A nanobody against a bacterial RidA family protein

The surface covered by the nanobody (VHH) was a patch of a bacterial RidA family protein, formed by several loops and an adjoining stretch of helix. All structures and outcomes here were in silico predictions, with binding judged from a model's interface score and never measured.

Target sequence: MAIEKQVVRYGPMEQFIPEGVRSGDLLTLSGQVSLDASGAVVGEDDIAAQVVQAYKNVKEVLSHFDATMDNIVDEMWLVTDISNVMASMGTVWPLRAEAYGVANPDVSQTLVQVGGLAMPGLMIEVKCIARV

Starting nanobody: QVQLVESGGGLVQPGGRLRLSCAASGFTFRVWSMQWYRQSPGTERELVAAISGLLGLTDYGDSVKGRFTISRDNAKTTVYLEMNSLKPEDTATYYCSARWRGVNYWGRGTQVTVSS

This is the structural model for those sequences.
Amino acid sequence: MAIEKQVVRYGPMEQFIPEGVRSGDLLTLSGQVSLDASGAVVGEDDIAAQVVQAYKNVKEVLSHFDATMDNIVDEMWLVTDISNVMASMGTVWPLRAEAYGVANPDVSQTLVQVGGLAMPGLMIEVKCIARV
Amino acid sequence: QVQLVESGGGLVQPGGRLRLSCAASGFTFRVWSMQWYRQSPGTERELVAAISGLLGLTDYGDSVKGRFTISRDNAKTTVYLEMNSLKPEDTATYYCSARWRGVNYWGRGTQVTVSS
Repeated sequence: MAIEKQVVRYGPMEQFIPEGVRSGDLLTLSGQVSLDASGAVVGEDDIAAQVVQAYKNVKEVLSHFDATMDNIVDEMWLVTDISNVMASMGTVWPLRAEAYGVANPDVSQTLVQVGGLAMPGLMIEVKCIARV
Repeated sequence: QVQLVESGGGLVQPGGRLRLSCAASGFTFRVWSMQWYRQSPGTERELVAAISGLLGLTDYGDSVKGRFTISRDNAKTTVYLEMNSLKPEDTATYYCSARWRGVNYWGRGTQVTVSS
């Protein structure tokens, strides 16, 4: 028996890949990258700007399901240069906390380096799972 | 302002081929989805082919699969439709479309007529 799914589609590949999928109380988000509302890359060579924009985009997907950052239970940071991210943690970790609105959000976390992301200039993709 | 300018339409015999071009400007071409639609008089516009932003995933209307190929050139901000094995039923006005956040933007169209 097929499970029921509610989907939201508005991104670059909306015809093929939804930005968010809800099944019951589980909500999964497609990975979000540093693209603004026009589709332009924000903050080339600027990991802090990219972290800020990626979380703005996570919040937008969540809003389509009447959800907030409080609903996130798991996140993954997919980065192109883990040494750069580690060196920037003093800046980017507080920006992450600002996105959640709490100093130490109760969210499980993975940080991993990948060979590349979907566009040149992207440094981070944030993949989230939420409960609603 | 989104601008889409189609070219390459014309009169062609059955079995012939044409290549349509759509020059695009005024938006972030690489990430927006691009499509070709067509419309014959008295009918609704129908999707002919689509190509996504980023990964360039493609999809086709059933009546054109195997005969038409959509592609995009991000450096020239241009989308193409290669039309092979043309049939009289392919006669229509062909429209370039750009799609972003659920909204379609349209070109003026170019006429394709397949007749002996």

Residues are numbered sequentially along each chain, without an antibody numbering scheme. On the target, the loop bearing Pro12 and Met13 led into the helical Glu14, Gln15 and Phe16, while other loops supplied Ala37 to Ala40 and Met119. Every change was made in the binder, and each variant was built on and compared with the best design so far, initially the starting nanobody.

Variant 1. p.Arg101Glu was disfavored by the calculation. In CDR3, Arg101 had rested against target Tyr10 and formed a salt bridge with target Glu60. With glutamate there, the model could not place the binder reliably. Reversing the charge probably turned an attraction to this acidic neighborhood into a repulsion.

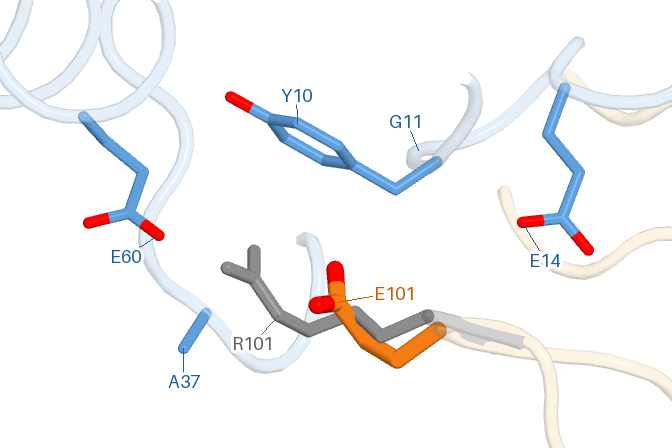
The site of p.Arg101Glu near target Tyr10, Glu14 and Glu60, with the old side chain in gray, the new one in orange and target residues in blue. Each close-up shows one of several predicted models, with close polar atoms joined by dashes; the text counts only contacts that most of the models share.

Variant 2. p.Ser52Ala was predicted to impair binding. Ser52 of CDR2 had lain against target Met13 and Phe16, and the alanine variant had no dependable pose. Alanine would ordinarily suit such nonpolar neighbors, so the contacts did not explain the result. The serine hydroxyl may have helped to shape the binder's own loop.

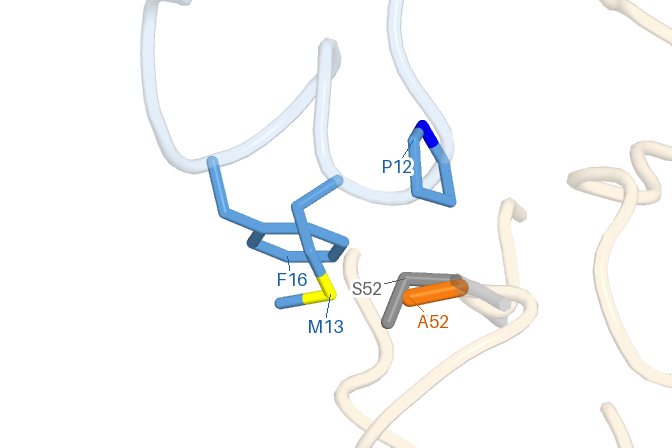
Close-up of p.Ser52Ala with target Pro12, Met13 and Phe16.

Variant 3. With p.Ser52Arg + p.Leu54Ile + p.Arg101Leu, predicted affinity fell sharply. In CDR2, Ser52 had met target Met13 and Phe16, and Leu54 had met target Pro12 and Met119; in CDR3, Arg101 had paired with target Glu60. No convincing complex remained. A long charged side chain in a nonpolar spot, altered branching at 54 and the loss of a positive charge could each have contributed.

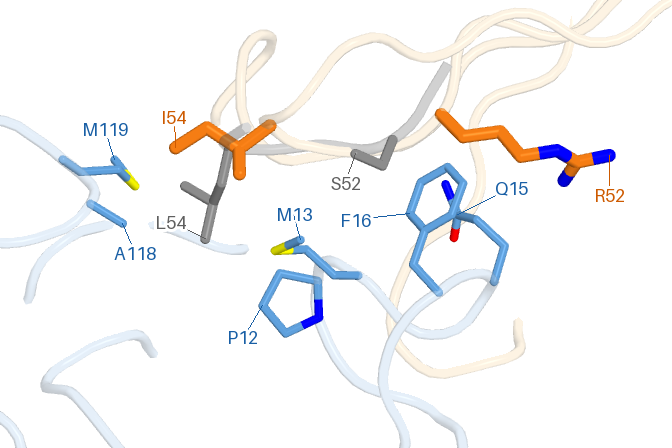
The p.Ser52Arg and p.Leu54Ile changes beside target Pro12, Met13, Phe16 and Met119.

Variant 4. p.Val31Phe was inferior by the score. Val31 of CDR1 had nestled among target Pro12, Gly39 and Met119, where three loops came together. Phenylalanine kept the nonpolar character but left the binder's position uncertain, suggesting that its ring was too large for the space.

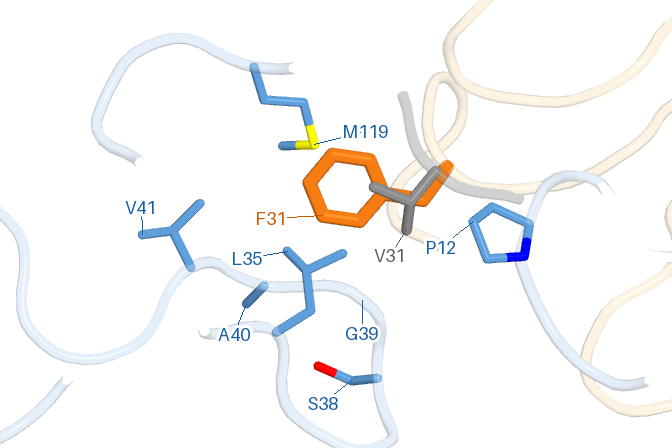
Close-up of p.Val31Phe among target Pro12, Gly39 and Met119.

Variant 5. The calculation disfavored p.Ser52Leu. Leucine might have complemented target Met13 and Phe16, the neighbors of the CDR2 serine, yet no trustworthy pose emerged. It probably needed more room than was available, and like alanine it lacked the hydroxyl.

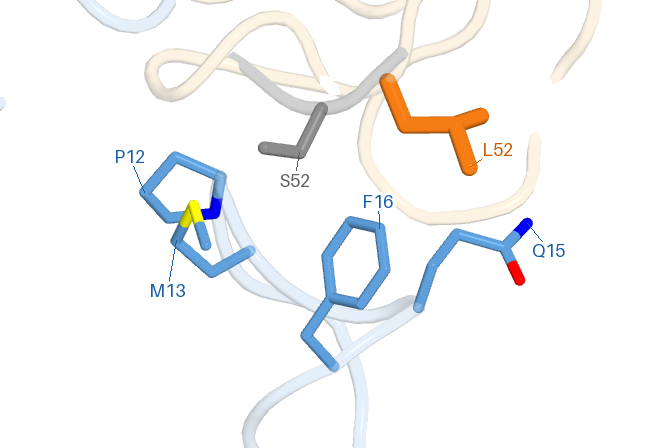
The p.Ser52Leu change next to target Met13, Gln15 and Phe16.

Variant 6. For p.Ser52Lys, predicted affinity fell. The serine's contacts with target Met13 and Phe16 gave way to an unresolved interface. Neither of those residues could compensate a positive charge, and the length of lysine may have added crowding.

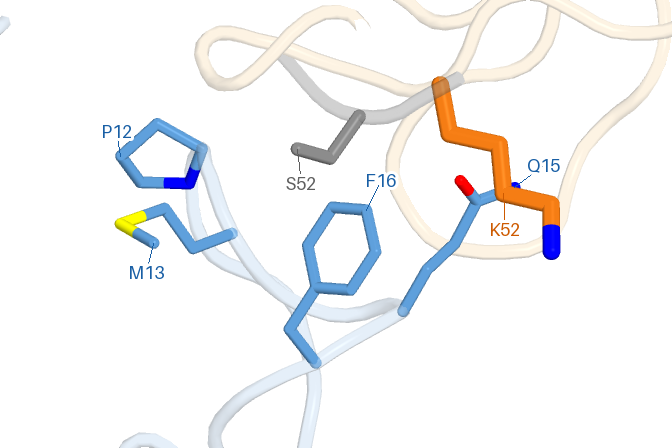
Target Pro12, Met13 and Phe16 around p.Ser52Lys.

Variant 7. p.Ser52Tyr was predicted to impair binding. Tyrosine offered a ring to target Met13 and Phe16, but the model found no secure arrangement. Its hydroxyl also lay much farther from the backbone than that of serine. Together, the changes at 52 suggested a position that needed both small size and a short polar group.

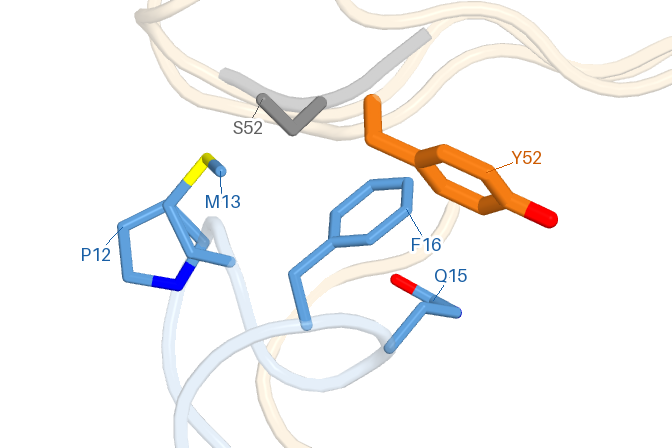
Close-up of p.Ser52Tyr with target Met13, Gln15 and Phe16.

Variant 8. By the score, p.Gly53Leu was inferior. Gly53 of CDR2 had made a backbone-to-backbone hydrogen bond with target Pro12, and with leucine the docking became unreliable. Leucine has the backbone groups for such a bond too, so the likelier cost was added bulk or the loss of a loop conformation that glycine adopts easily.

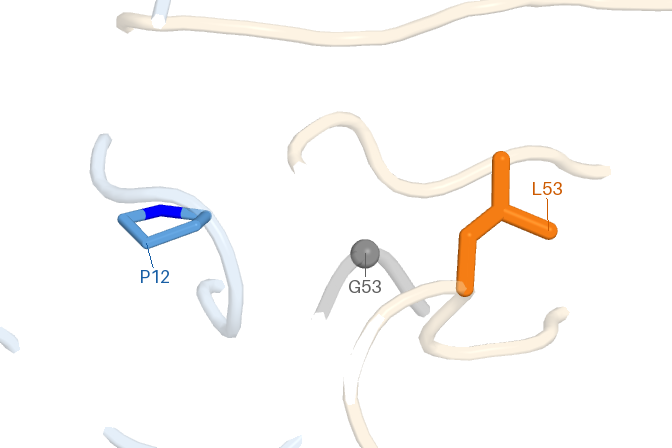
The p.Gly53Leu change beside target Pro12.

Variant 9. p.Trp100Asp lowered predicted affinity. Trp100 of CDR3 had spread over target Pro12, Ala37, Ser38 and Gly39 and had hydrogen-bonded to the Ala37 backbone. The aspartate variant could not be positioned with confidence. Beyond removing the ring, the change brought a negative charge near target Glu14 and Asp36, which may have been the greater problem.

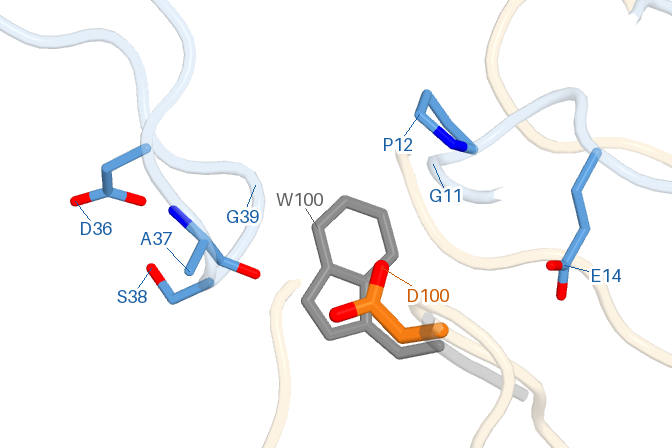
Close-up of p.Trp100Asp with target Pro12, Glu14 and Asp36 to Gly39.

Variant 10. p.Arg30Pro + p.Leu55Phe + p.Arg101Asn was disfavored by the calculation. Arg30 of CDR1 had touched target Met119, Leu55 of CDR2 had touched target Met13, and Arg101 had reached target Tyr10 and Glu60. The new complex was poorly defined. Proline restricted the backbone, phenylalanine added bulk and asparagine removed a charge, but their effects could not be separated.

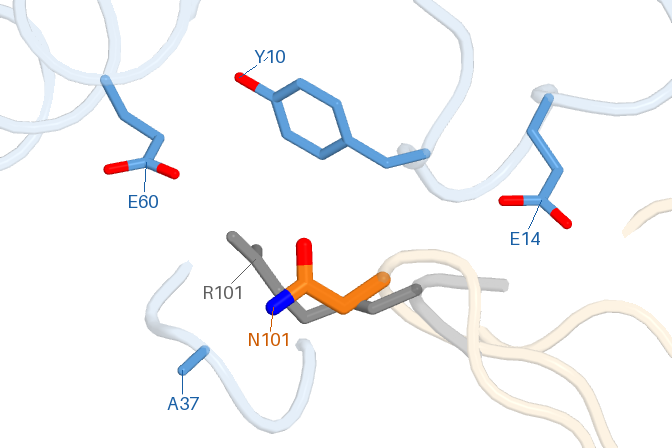
The p.Arg101Asn change near target Tyr10, Glu14 and Glu60.

Variant 11. p.Arg30Lys was predicted to impair binding. Arg30 had leaned on target Met119, and lysine yielded no reliable pose despite keeping both the charge and a long aliphatic stem. That contact offered little explanation for the effect of so conservative a change.

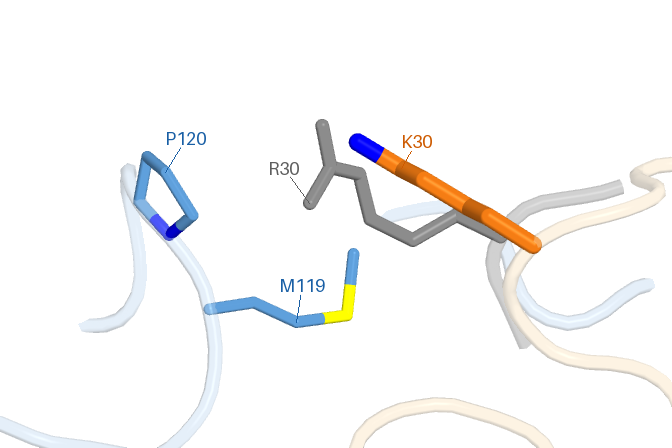
Close-up of p.Arg30Lys with target Met119 and Pro120.

Variant 12. Predicted affinity fell with p.Thr28Asp. Thr28 of CDR1 had hydrogen-bonded to the backbone of target Ser38 and rested on Gly39, whereas aspartate left the binding mode in doubt. A carboxylate was probably a poor match for a loop that presented backbone carbonyls and small, uncharged side chains.

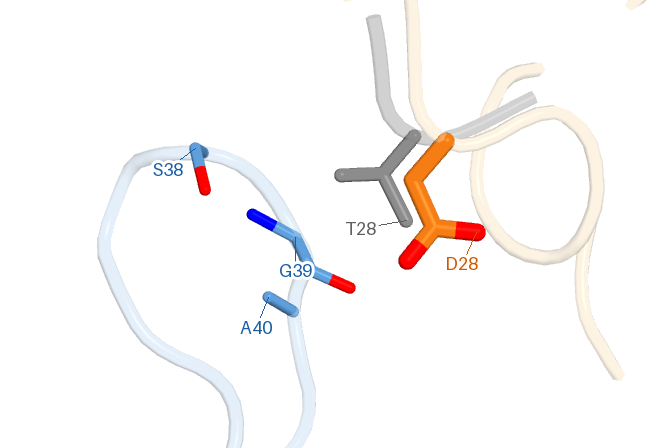
The p.Thr28Asp change beside target Ser38, Gly39 and Ala40.

Variant 13. p.Leu47Tyr + p.Gly53Tyr + p.Leu54Glu was inferior by the score. Framework Leu47 had only grazed target Gln15, while in CDR2 Gly53 had bonded to target Pro12 and Leu54 had lain against Pro12 and Met119. The model did not settle on a complex. Bulk at 53 and a charge among the nonpolar neighbors of 54 were plausible causes, though neither was isolated here.

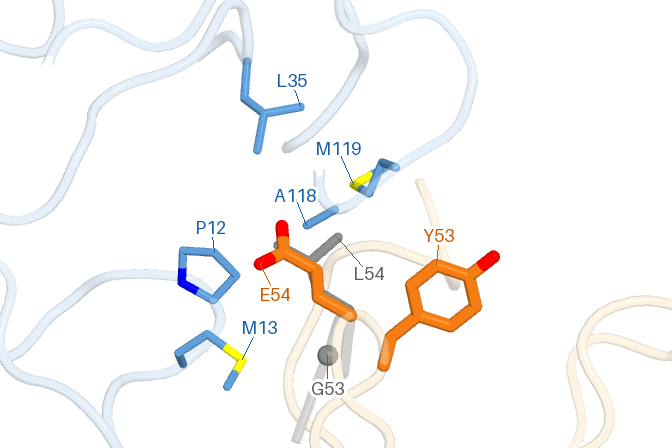
The p.Gly53Tyr and p.Leu54Glu changes with target Pro12, Met13 and Met119.

Variant 14. p.Ala50Met was predicted to improve binding. Ala50 of CDR2 had scarcely reached target Gln15, whereas methionine packed against both Gln15 and Phe16. Its flexible, nonpolar side chain probably filled a gap beside the helix. Elsewhere, binder Leu54 gained a contact with target Met13, and binder Thr28 lost its hydrogen bond to the target Ser38 backbone. This variant became the best design so far.

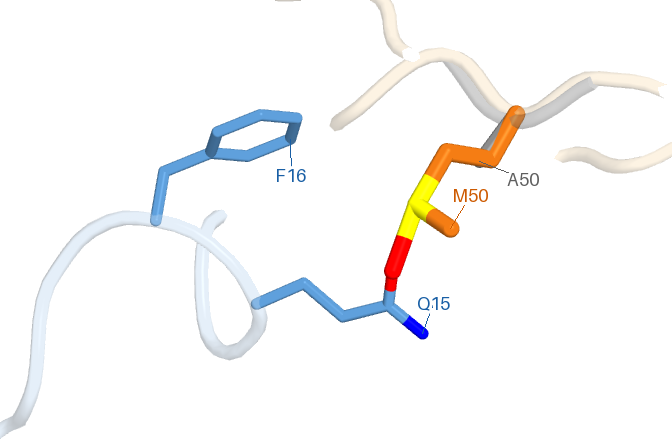
Close-up of p.Ala50Met with target Gln15 and Phe16.

Variant 15. p.Thr28Ile + p.Trp100Pro + p.Arg101Lys was favored by the calculation. In CDR1, Thr28 had been left touching only target Gly39, while isoleucine covered Ser38, Gly39 and Ala40. In CDR3, Pro100 made no lasting contact with the target, giving up all those of tryptophan. Lys101 lay against target Ala37 and Ser38, without arginine's contact with Tyr10 or its salt bridge to Glu60. The rest of the interface shifted as well. Binder Trp32 gained packing on target Gly11, Pro12 and Ser38, perhaps taking over part of the role of Trp100. Binder Arg30 left target Met119, and target Pro12 lost its hydrogen bond with binder Gly53 and its contact with binder Leu54. No single change could be credited, and all three were carried forward with Met50.

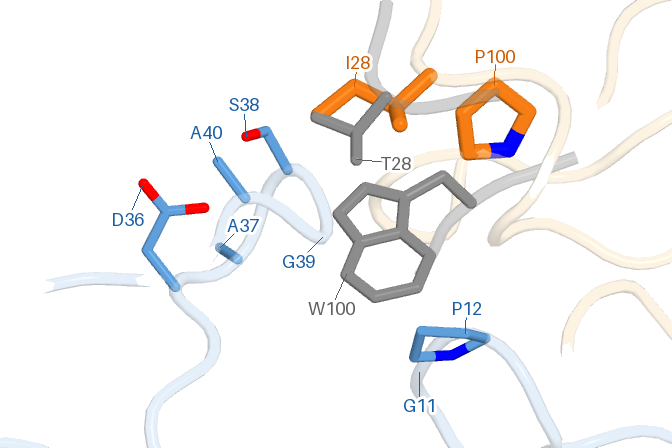
The p.Thr28Ile and p.Trp100Pro changes with target Pro12 and Ala37 to Ala40.

Variant 16. p.Ile28Pro + p.Met50Ala + p.Asn104Asp was far inferior by the score. Ile28 had covered target Ser38 to Ala40 and Met50 had covered target Gln15 and Phe16, while Asn104 of CDR3 had made no persistent contact. No credible pose was found. Returning to alanine undid a change that had been favored alone and probably accounted for part of the drop, but the proline and the added negative charge may also have mattered.

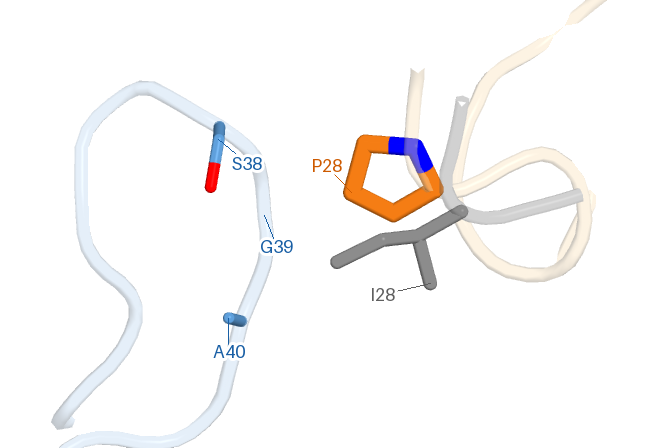
Close-up of p.Ile28Pro with target Ser38, Gly39 and Ala40.

Variant 17. The calculation disfavored p.Leu47Arg. By this stage framework Leu47 had no stable contact with the target, and arginine formed none either. The contacts therefore did not account for the outcome, although an effect on the nanobody's own packing was possible.

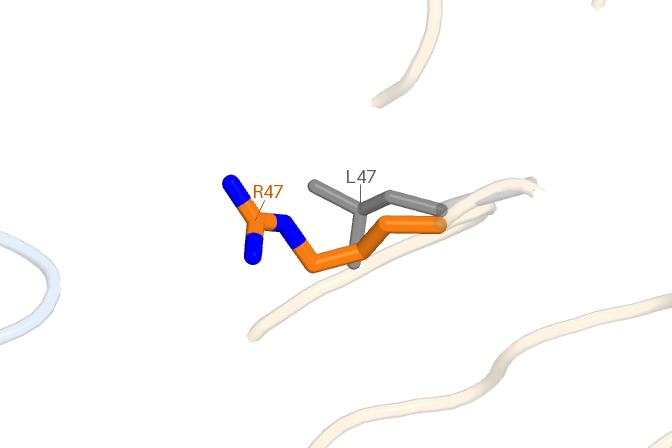
Close-up of p.Leu47Arg, with no target residue near enough to be drawn.

Variant 18. With p.Ser33Thr, predicted affinity rose. In the best design so far, Ser33 of CDR1 had hydrogen-bonded to target Gln15 and to the backbone of target Pro12. Threonine kept both bonds, added a backbone-to-backbone bond with Pro12 and packed against Gln15. Its extra methyl group probably tightened the fit while the hydroxyl went on serving the same partners. The change was kept.

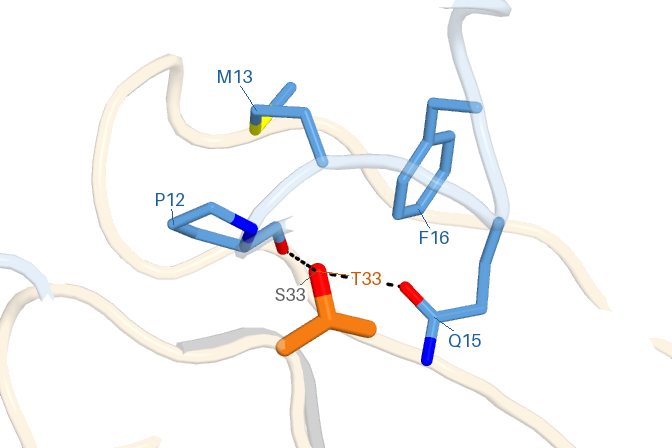
The p.Ser33Thr change with target Pro12, Gln15 and Phe16.

The overall best was variant 18, which carried p.Thr28Ile + p.Ser33Thr + p.Ala50Met + p.Trp100Pro + p.Arg101Lys. It was far superior to the starting nanobody by the score, and its interface was predicted with confidence.

Final nanobody: QVQLVESGGGLVQPGGRLRLSCAASGFIFRVWTMQWYRQSPGTERELVAMISGLLGLTDYGDSVKGRFTISRDNAKTTVYLEMNSLKPEDTATYYCSARPKGVNYWGRGTQVTVSS

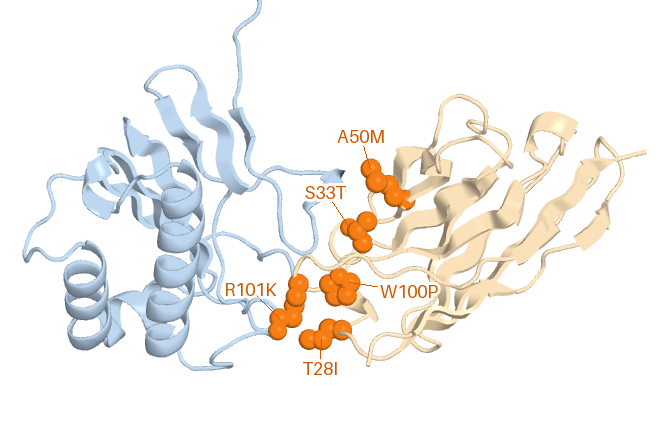
The whole final complex, with the target in pale blue, the binder in pale orange and the side chains that differ from the start as orange spheres.

For this target, the predictions favored close nonpolar packing around Pro12, Met13, Phe16 and Met119, supported by a few polar bonds. In the binder's CDR1, compact Val31 met target Pro12 and Met119, and aromatic Trp32 spanned Gly11, Pro12 and Ser38 while bonding to the Ser38 backbone. Thr33 supplied a small hydroxyl-bearing side chain for target Pro12 and Gln15, and Gln35 also packed against Gln15. In CDR2, a long, flexible nonpolar side chain at 50 and serine at 52 were preferred, with Leu54, Leu55 and Leu57 together covering target Met13, Met119 and Phe16. In CDR3, Arg99 held a salt bridge with target Glu14, although it was never varied. Nonpolar Ile28 and positively charged Lys101 lay along the target's Ala37 to Ala40 loop, but were favored only as a set with Pro100. That set showed that neither Trp100 nor the salt bridge to target Glu60 was indispensable in the model.

The predictions argued against added bulk at binder positions 31 and 53, every tested replacement of Ser52, and acidic side chains at 28, 100 and 101. Lysine at 30 and arginine at 47 were also disfavored, for reasons the contacts left unclear. The single changes that the calculation favored, at 33 and 50, both added uncharged packing against the target's helix while leaving the binder's snug positions alone.